Side-Chain Substitutions in a Minibinder Against a Paenibacillus Thioredoxin Family Protein

The surface covered by the binder lay around the Trp-Cys-Pro-Pro-Cys motif of a thioredoxin family protein from Paenibacillus, where a loop runs into the start of a helix. It presented a tryptophan and adjacent prolines, bordered by a valine, a lysine and an aspartate. The binder was a helical miniprotein of 89 residues. All structures and binding effects described here were computed, and none should be taken as an experimental result.

Target sequence: MSMKTLTQDNLNQILAPTGVTLVEFGAPWCPPCKVLLPLLDELDQEHGSDVSIIKINVDESPESSSHYQIMSLPTVMFFKDGVPQDRLVGLRPKTVYQEKIKQLLA

Starting binder sequence: DDEGLSDEELMRRYRNLHIRLKRAVRRGDERRIRRILRRIRRVHRRIGREFGIDDSILRDVLDSTFKGQEDLKRRLFAEFDAVVAEEND

Co-folded model of the target and the binder:
């Protein structure tokens, strides 16, 4: 299992220097974020050996959220080797996340 | 009143309502809690139309918002259940 929730406002310290990482910015009051969480669980089950997933509550991690200019929730950022590659704003179908993961792993 | 709001404005209003709800729950102001919950449910349904989200998610949102605060959560859900019963009749 390679999915975890950020508990300190220290995203840049825990981003893996190699591999693919998805970072989900959300909040407990955000209804589409609640729909996204089980999709992330499915992606972790399918790709967990190849992909890390980090979940961020923007109310608890304001500096990490501000650093990446998160303006809308949910937002999923895609990192490869610690470098941001793309972001998806708003809730998307699971296949959209799957296609991005496939691209980055190729 | 919410009909002209962009998705971002709608989510901001939703967030602000939850902030007000937390304050009312801490004070034990049952009438204010119910009033805010009715508005949250209306905004939640508007969000639900935009994102394909049903009412069942609202209970999960409220539960997560008060995680670890069991006395406040009990107070909240007593009022929430009353609002749901009232509006489903």
């Amino acid at each position: 299992m390679s999915m975890k929730t950020l508990t300190q406002d220290n995203l840049n310290q825990i981003l893996a220097p190699t591999g693919v990482t998805l970072v989900e910015f959300g909040a407990p009051w955000c209804p589409p974020c609640k729909v996204l969480l089980p999709l992330l669980d499915e992606l972790d089950q399918e790709h967990g050996s190849d992909v890390s997933i980090i979940k961020i509550n923007v109310d608890e991690s304001p500096e990490s959220s501000s650093h990446y200019q998160i303006m809308s929730l949910p937002t999923v950022m895609f990192f490869k080797d610690g470098v941001p590659q793309d972001r998806l704003v708003g809730l998307r179908p699971k296949t959209v996340y799957q296609e991005k993961i496939k691209q980055l792993l190729a | 009143d919410d009909e002209g709001l962009s998705d971002e404005e709608l989510m901001r209003r939703y967030r602000n309502l939850h902030i007000r709800l937390k304050r009312a729950v801490r004070r034990g102001d049952e009438r204010r809690i119910r009033r805010i919950l009715r508005r949250i449910r209306r905004v939640h349904r508007r969000i639900g139309r935009e994102f394909g989200i049903d009412d069942s998610i609202l209970r999960d949102v409220l539960d997560s918002t008060f995680k670890g605060q069991e006395d406040l959560k009990r107070r909240l859900f007593a009022e929430f259940d009353a609002v749901v019963a009232e509006e489903n009749d």

At the start, the binder's first helix lay against target Trp29, its second helix and the following loop covered Pro31 and Pro32, and its third helix reached Lys34. Each candidate was made from the best design so far, called the parent, and compared with it.

(1) R15Q altered the binder's first helix, where Arg15 lay against target Trp29 and formed a salt bridge with Asp59. The calculation disfavored the candidate, and the parent was kept. No reliable bound arrangement emerged. Glutamine is shorter and uncharged, so loss of the ion pair was a plausible cause.

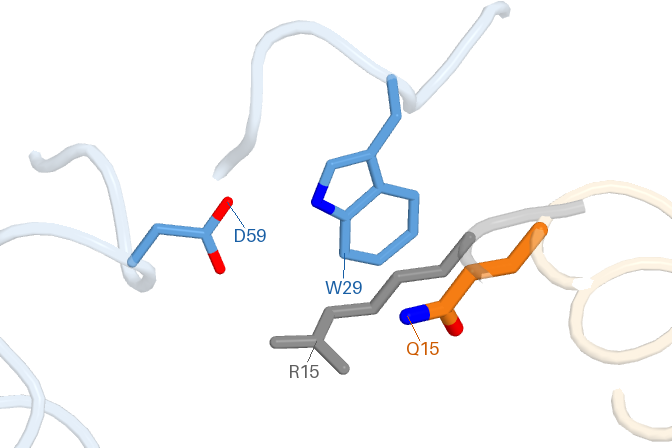
R15Q beside target Trp29 and Asp59, with the old side chain gray, the new one orange and target residues blue, as in all close-ups. These views use one predicted model apiece and draw its polar contacts as dashes; the discussion ignores those that don't recur across predictions.

(2) I57W replaced an isoleucine of the third helix that rested on target Pro31 and Lys34. By the model, this candidate was less likely to bind, and it was dropped. Its position on the target was uncertain. The indole ring may have been too bulky for a space that isoleucine already filled.

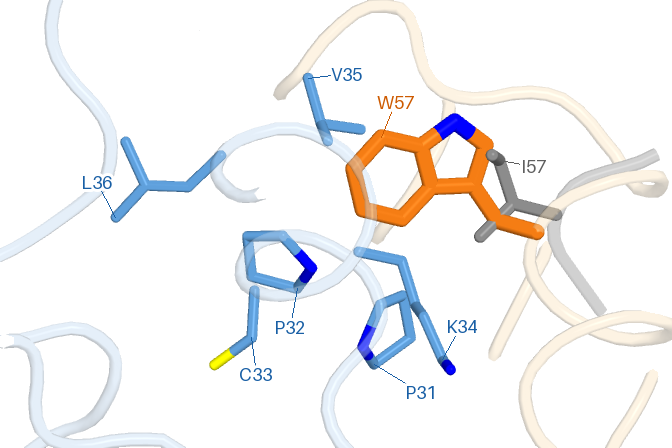
I57W laid onto the parent's pose, near target Pro31, Lys34 and Val35.

(3) D60Y and S64I were made together in the third helix. Asp60 only grazed target Lys34, while Ser64 hydrogen-bonded to that lysine and touched Pro28. The pair was disfavored by the calculation and discarded. The model could not place the binder with confidence. The changes removed a negative charge and a hydrogen-bonding side chain near the lysine, but their effects could not be separated.

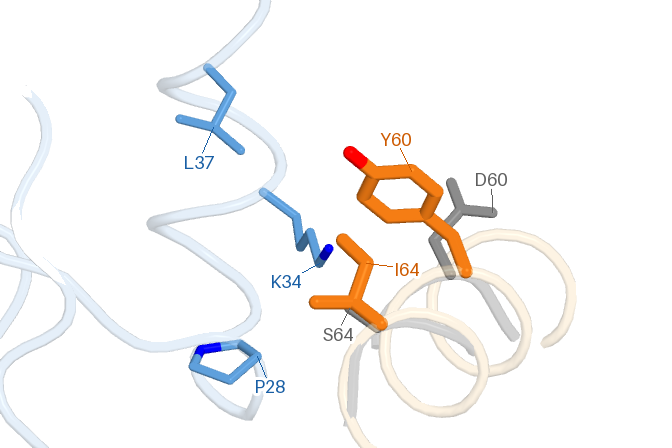
D60Y and S64I laid onto the parent's pose, with target Pro28, Lys34 and Leu37.

(4) D7A changed a first-helix aspartate that had no persistent contact with the target. The model judged the candidate more likely to bind, and it became the parent. Ala7 also stayed clear of the target, and binder Ser64 lost its contact with Pro28. The contacts did not explain the gain, although alanine's preference for helices may have contributed.

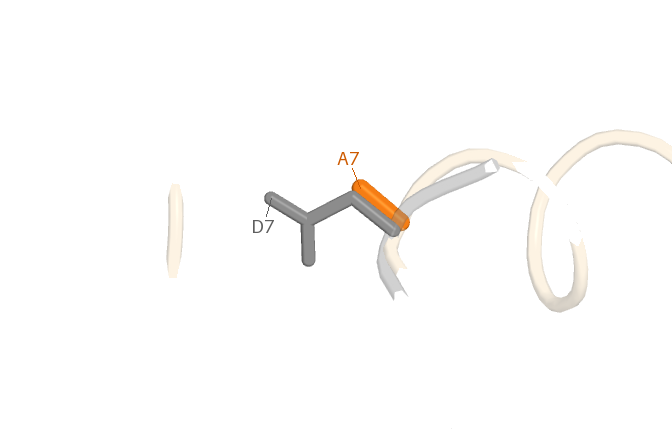
D7A, with no target residue near enough to be drawn.

(5) I53S fell in the loop after the binder's second helix, where Ile53 covered target Pro31, Pro32 and Val35. The calculation strongly disfavored it, and Ile53 stayed. No dependable pose was found. A small, polar serine would presumably leave this nonpolar patch poorly covered.

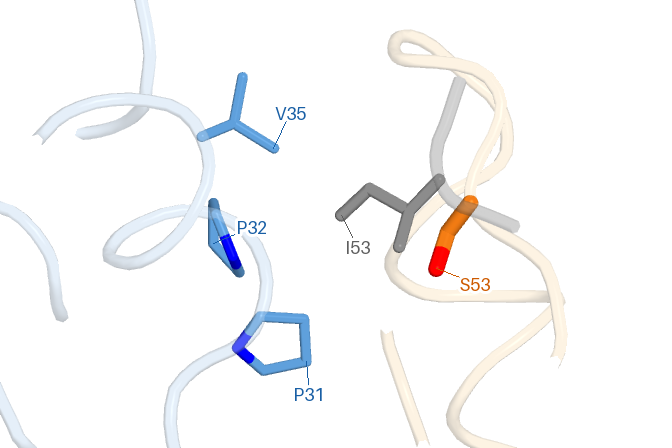
I53S beside target Pro31, Pro32 and Val35.

(6) Y14L exchanged a first-helix tyrosine that lay against target Trp29 and Pro31. This substitution was favored by the calculation and carried forward. Leu14 touched the same residues. With the partners unchanged, the advantage may have come from a smaller, wholly nonpolar side chain fitting more easily beside their rings.

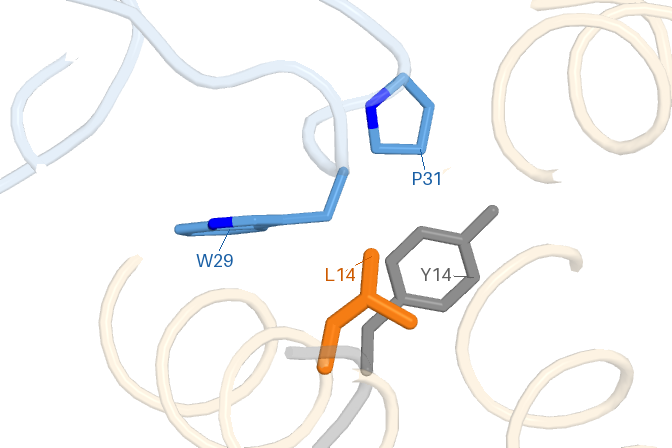
Y14L beside target Trp29 and Pro31.

(7) S64E replaced the third-helix serine that hydrogen-bonded to target Lys34. The candidate was less likely to bind, by the model, and was set aside. Glu64 touched Pro28 but formed neither a hydrogen bond nor a salt bridge with the lysine. Despite its complementary charge, glutamate was probably too long to reproduce the serine's geometry.

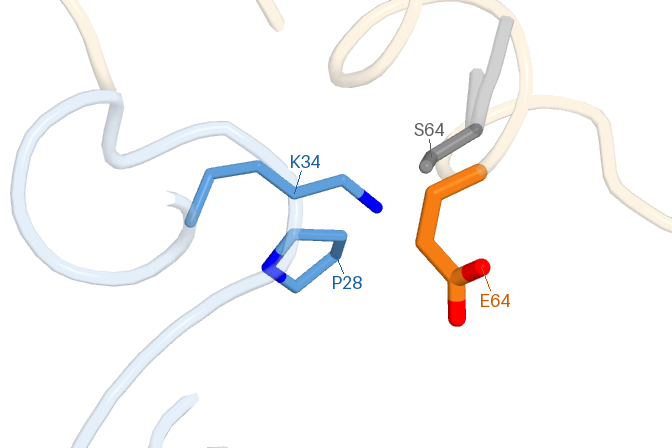
S64E with target Pro28 and Lys34.

(8) E8S and R15M were combined in the first helix. Glu8 rested on target Met71, and Arg15 engaged Trp29 and Asp59. The model rated the candidate much less likely to bind, so neither was retained. Ser8 only brushed Met71 and Ser72, while Met15 kept the tryptophan contact without the salt bridge. As with glutamine, the missing charge was a likely factor, though E8S could have shared responsibility.

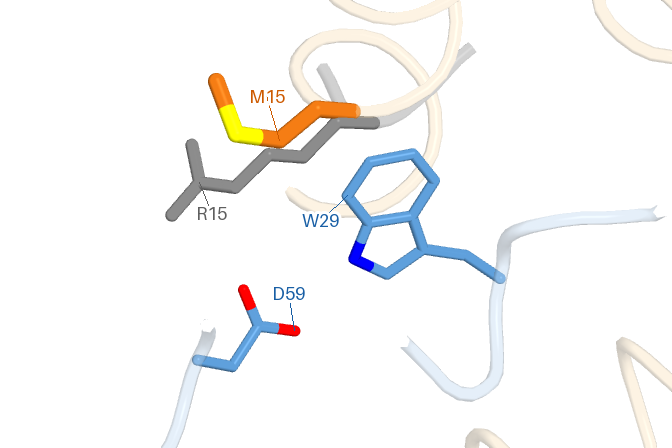
R15M, from the candidate also carrying E8S, with target Trp29 and Asp59.

(9) I53L put an isomer in place of the loop isoleucine, which in this parent touched target Pro32 and Val35. The calculation favored the parent, which was kept. Leu53 contacted Pro31 instead of those residues. Together with the serine result, this suggested that the site needed isoleucine's branched shape as well as its nonpolar character.

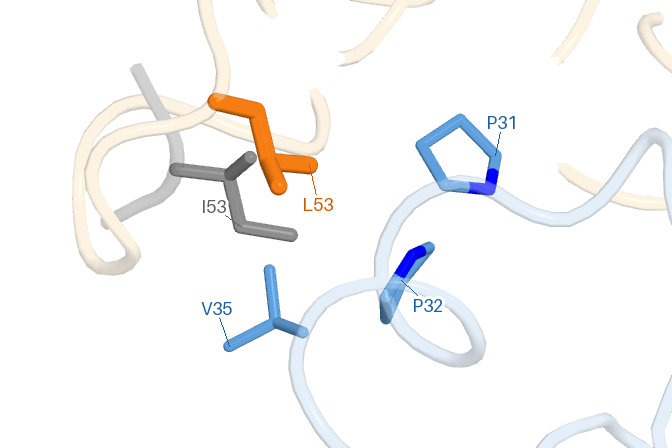
I53L beside target Pro31, Pro32 and Val35.

(10) R15D reversed the charge of the binder arginine that lay on target Trp29 and paired with Asp59. The candidate was heavily disfavored by the calculation and went no further. It had no well-defined bound position. Aspartate would be expected to repel Asp59 and cover little of the tryptophan, consistent with a need for a long, positive side chain.

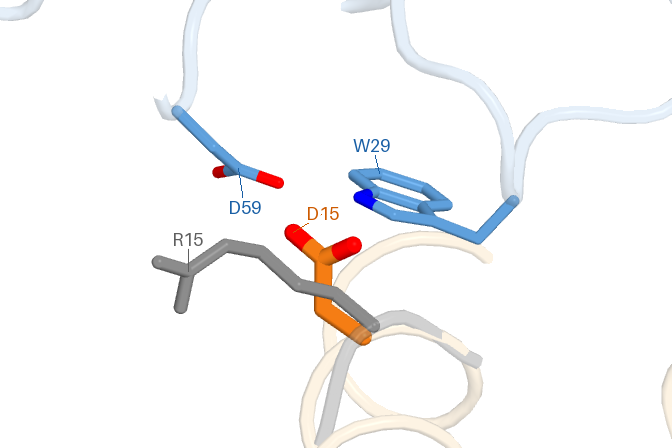
R15D laid onto the parent's pose, with target Trp29 and Asp59.

(11) E50I and F51L changed neighbors at the end of the second helix. Glu50 made no lasting target contact, whereas Phe51 touched Pro32 and Leu91. By the model, the candidate was far more likely to bind, and both substitutions entered the parent. Ile50 remained off the target, Leu51 kept only Pro32, and binder Leu14 lost Trp29. These contacts offered no explanation for the gain. Better packing within the binder was possible, but neither substitution could be credited alone.

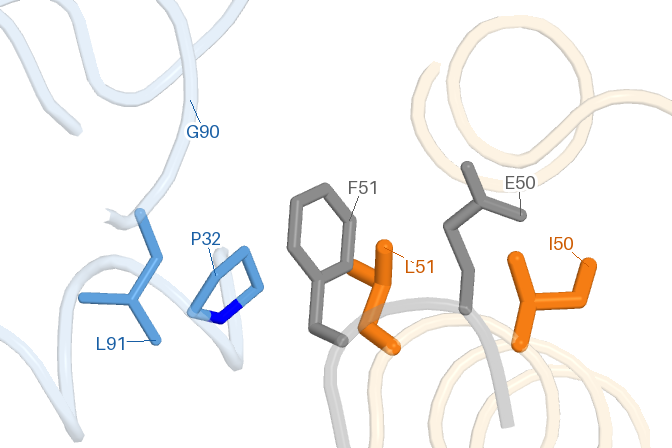
E50I and F51L with target Pro32, Gly90 and Leu91.

(12) L76A shortened a leucine in the fourth helix that had no regular contact with the target. The calculation disfavored the change, and the leucine was retained. Ala76 likewise made no steady contact, while binder Ser64 regained Pro28. The interface did not account for the decline; the leucine may have helped to hold the binder's helices together.

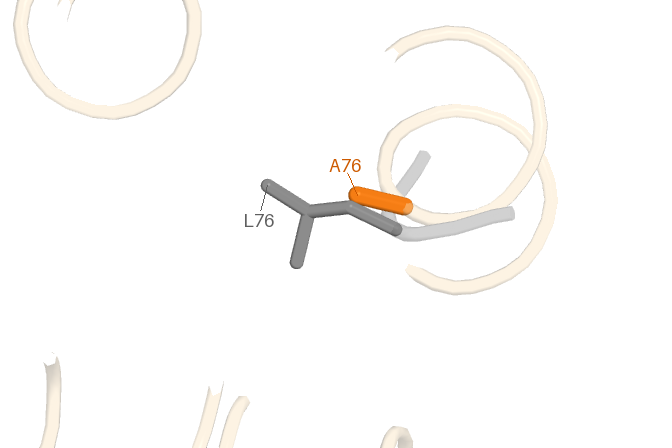
L76A, with no target residue within drawing range.

(13) L51Y placed an aromatic ring where binder Leu51 touched target Pro32. The candidate was about as likely to bind as the parent, by the model, and was not adopted. Tyr51 reached both Pro32 and Leu91. Elsewhere, binder Glu8 gained target Ser72, Leu14 gained Trp29 and Val61 gained Pro31, but Ile57 lost Lys34 and Val35. The position apparently accepted either side chain, with gains and losses perhaps offsetting each other.

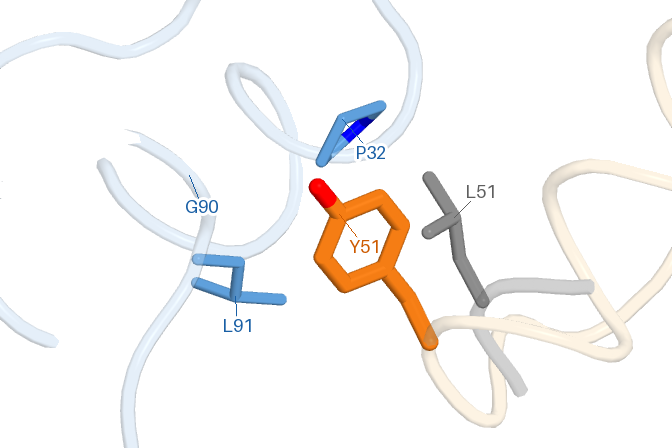
L51Y with target Pro32, Gly90 and Leu91.

(14) I36L altered a second-helix residue of the binder that lacked any stable target contact. The calculation showed no clear preference, so the parent stood. Leu36 was equally uninvolved in the interface, and so conservative an exchange probably disturbed little.

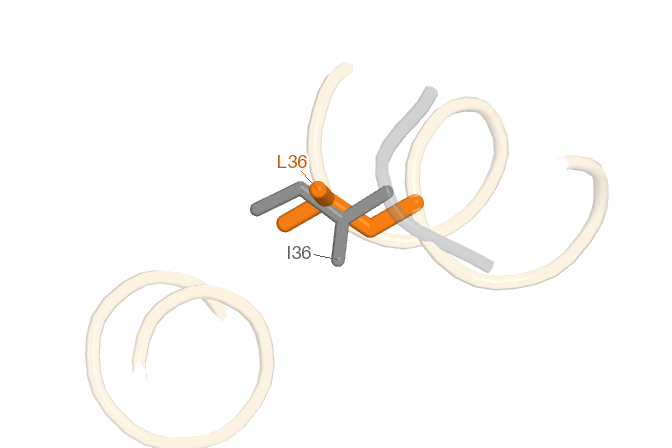
I36L, with no target residue close enough to show.

(15) D60R reversed the charge of the third-helix aspartate that grazed target Lys34. The model found this candidate much less likely to bind, and Asp60 was kept. The complex could not be modelled with confidence. Both candidates lacking this aspartate had fared worse, suggesting that its charge complemented the lysine even without close contact. Arginine could also have introduced repulsion.

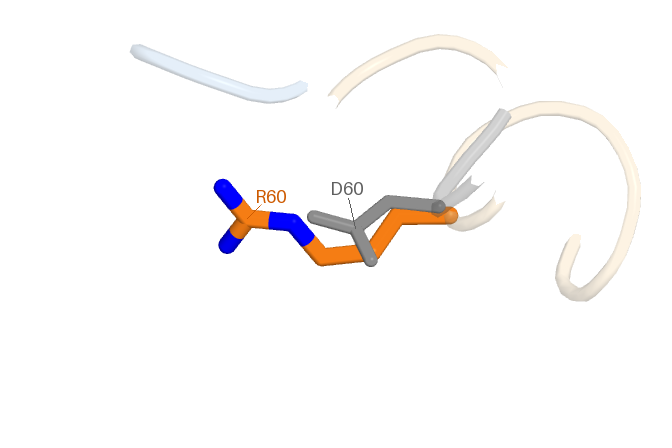
D60R laid onto the parent's pose, with no target residue near enough to be drawn.

(16) L14Y restored the original tyrosine in the first helix, where Leu14 now touched only target Pro31. The reversion was disfavored by the calculation, and leucine remained. Tyr14 contacted Trp29 as well as Pro31. Leucine had thus been preferred in two backgrounds, which suggested that fit mattered more here than reaching the tryptophan.

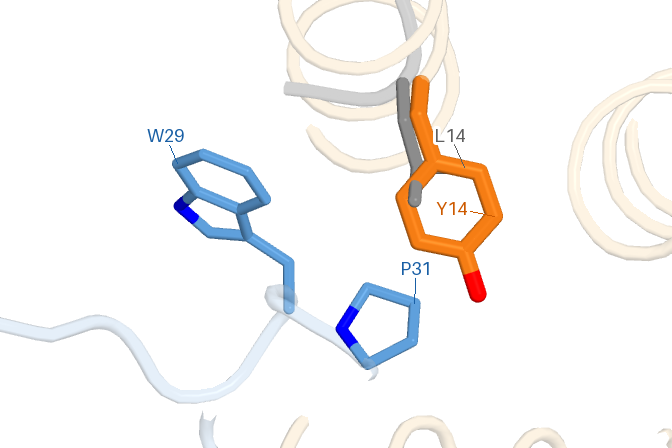
L14Y beside target Trp29 and Pro31.

The best design overall was candidate 11, carrying D7A, Y14L, E50I and F51L. By the model, it was far more likely to bind than the starting design, and its interface was predicted with confidence.

Final binder sequence: DDEGLSAEELMRRLRNLHIRLKRAVRRGDERRIRRILRRIRRVHRRIGRILGIDDSILRDVLDSTFKGQEDLKRRLFAEFDAVVAEEND

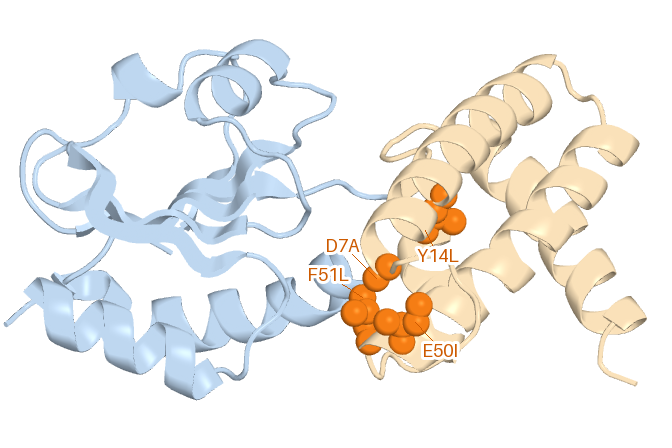
The final complex, with the target pale blue, the binder pale orange and the side chains that differ from the start shown as orange spheres.

The predictions favored a binder that covered the target's tryptophan and prolines with closely fitting side chains. Binder Met11, Arg15, His18 and Val61 surrounded target Trp29, while Met11, Leu14, His44, Leu51, Ile53 and Ile57 covered Pro31 and Pro32, with the isoleucines extending to Val35. Met11, His18, His44 and Val61 were never varied, so their requirements remained unknown. Leucine was preferred to tyrosine at position 14, either served at 51, and isoleucine was the best residue tried at 53 and 57.

At the polar rim, the predictions favored Arg15 opposite target Asp59, and a small hydrogen-bonding Ser64 and an acidic Asp60 toward Lys34. Away from the target, they supported Ala7, Leu76 and, in combination with Leu51, Ile50. They argued against removing or reversing the charges at 15 and 60, enlarging 57 or 64, shrinking or reshaping 53, and treating an added contact as sufficient evidence of a better design.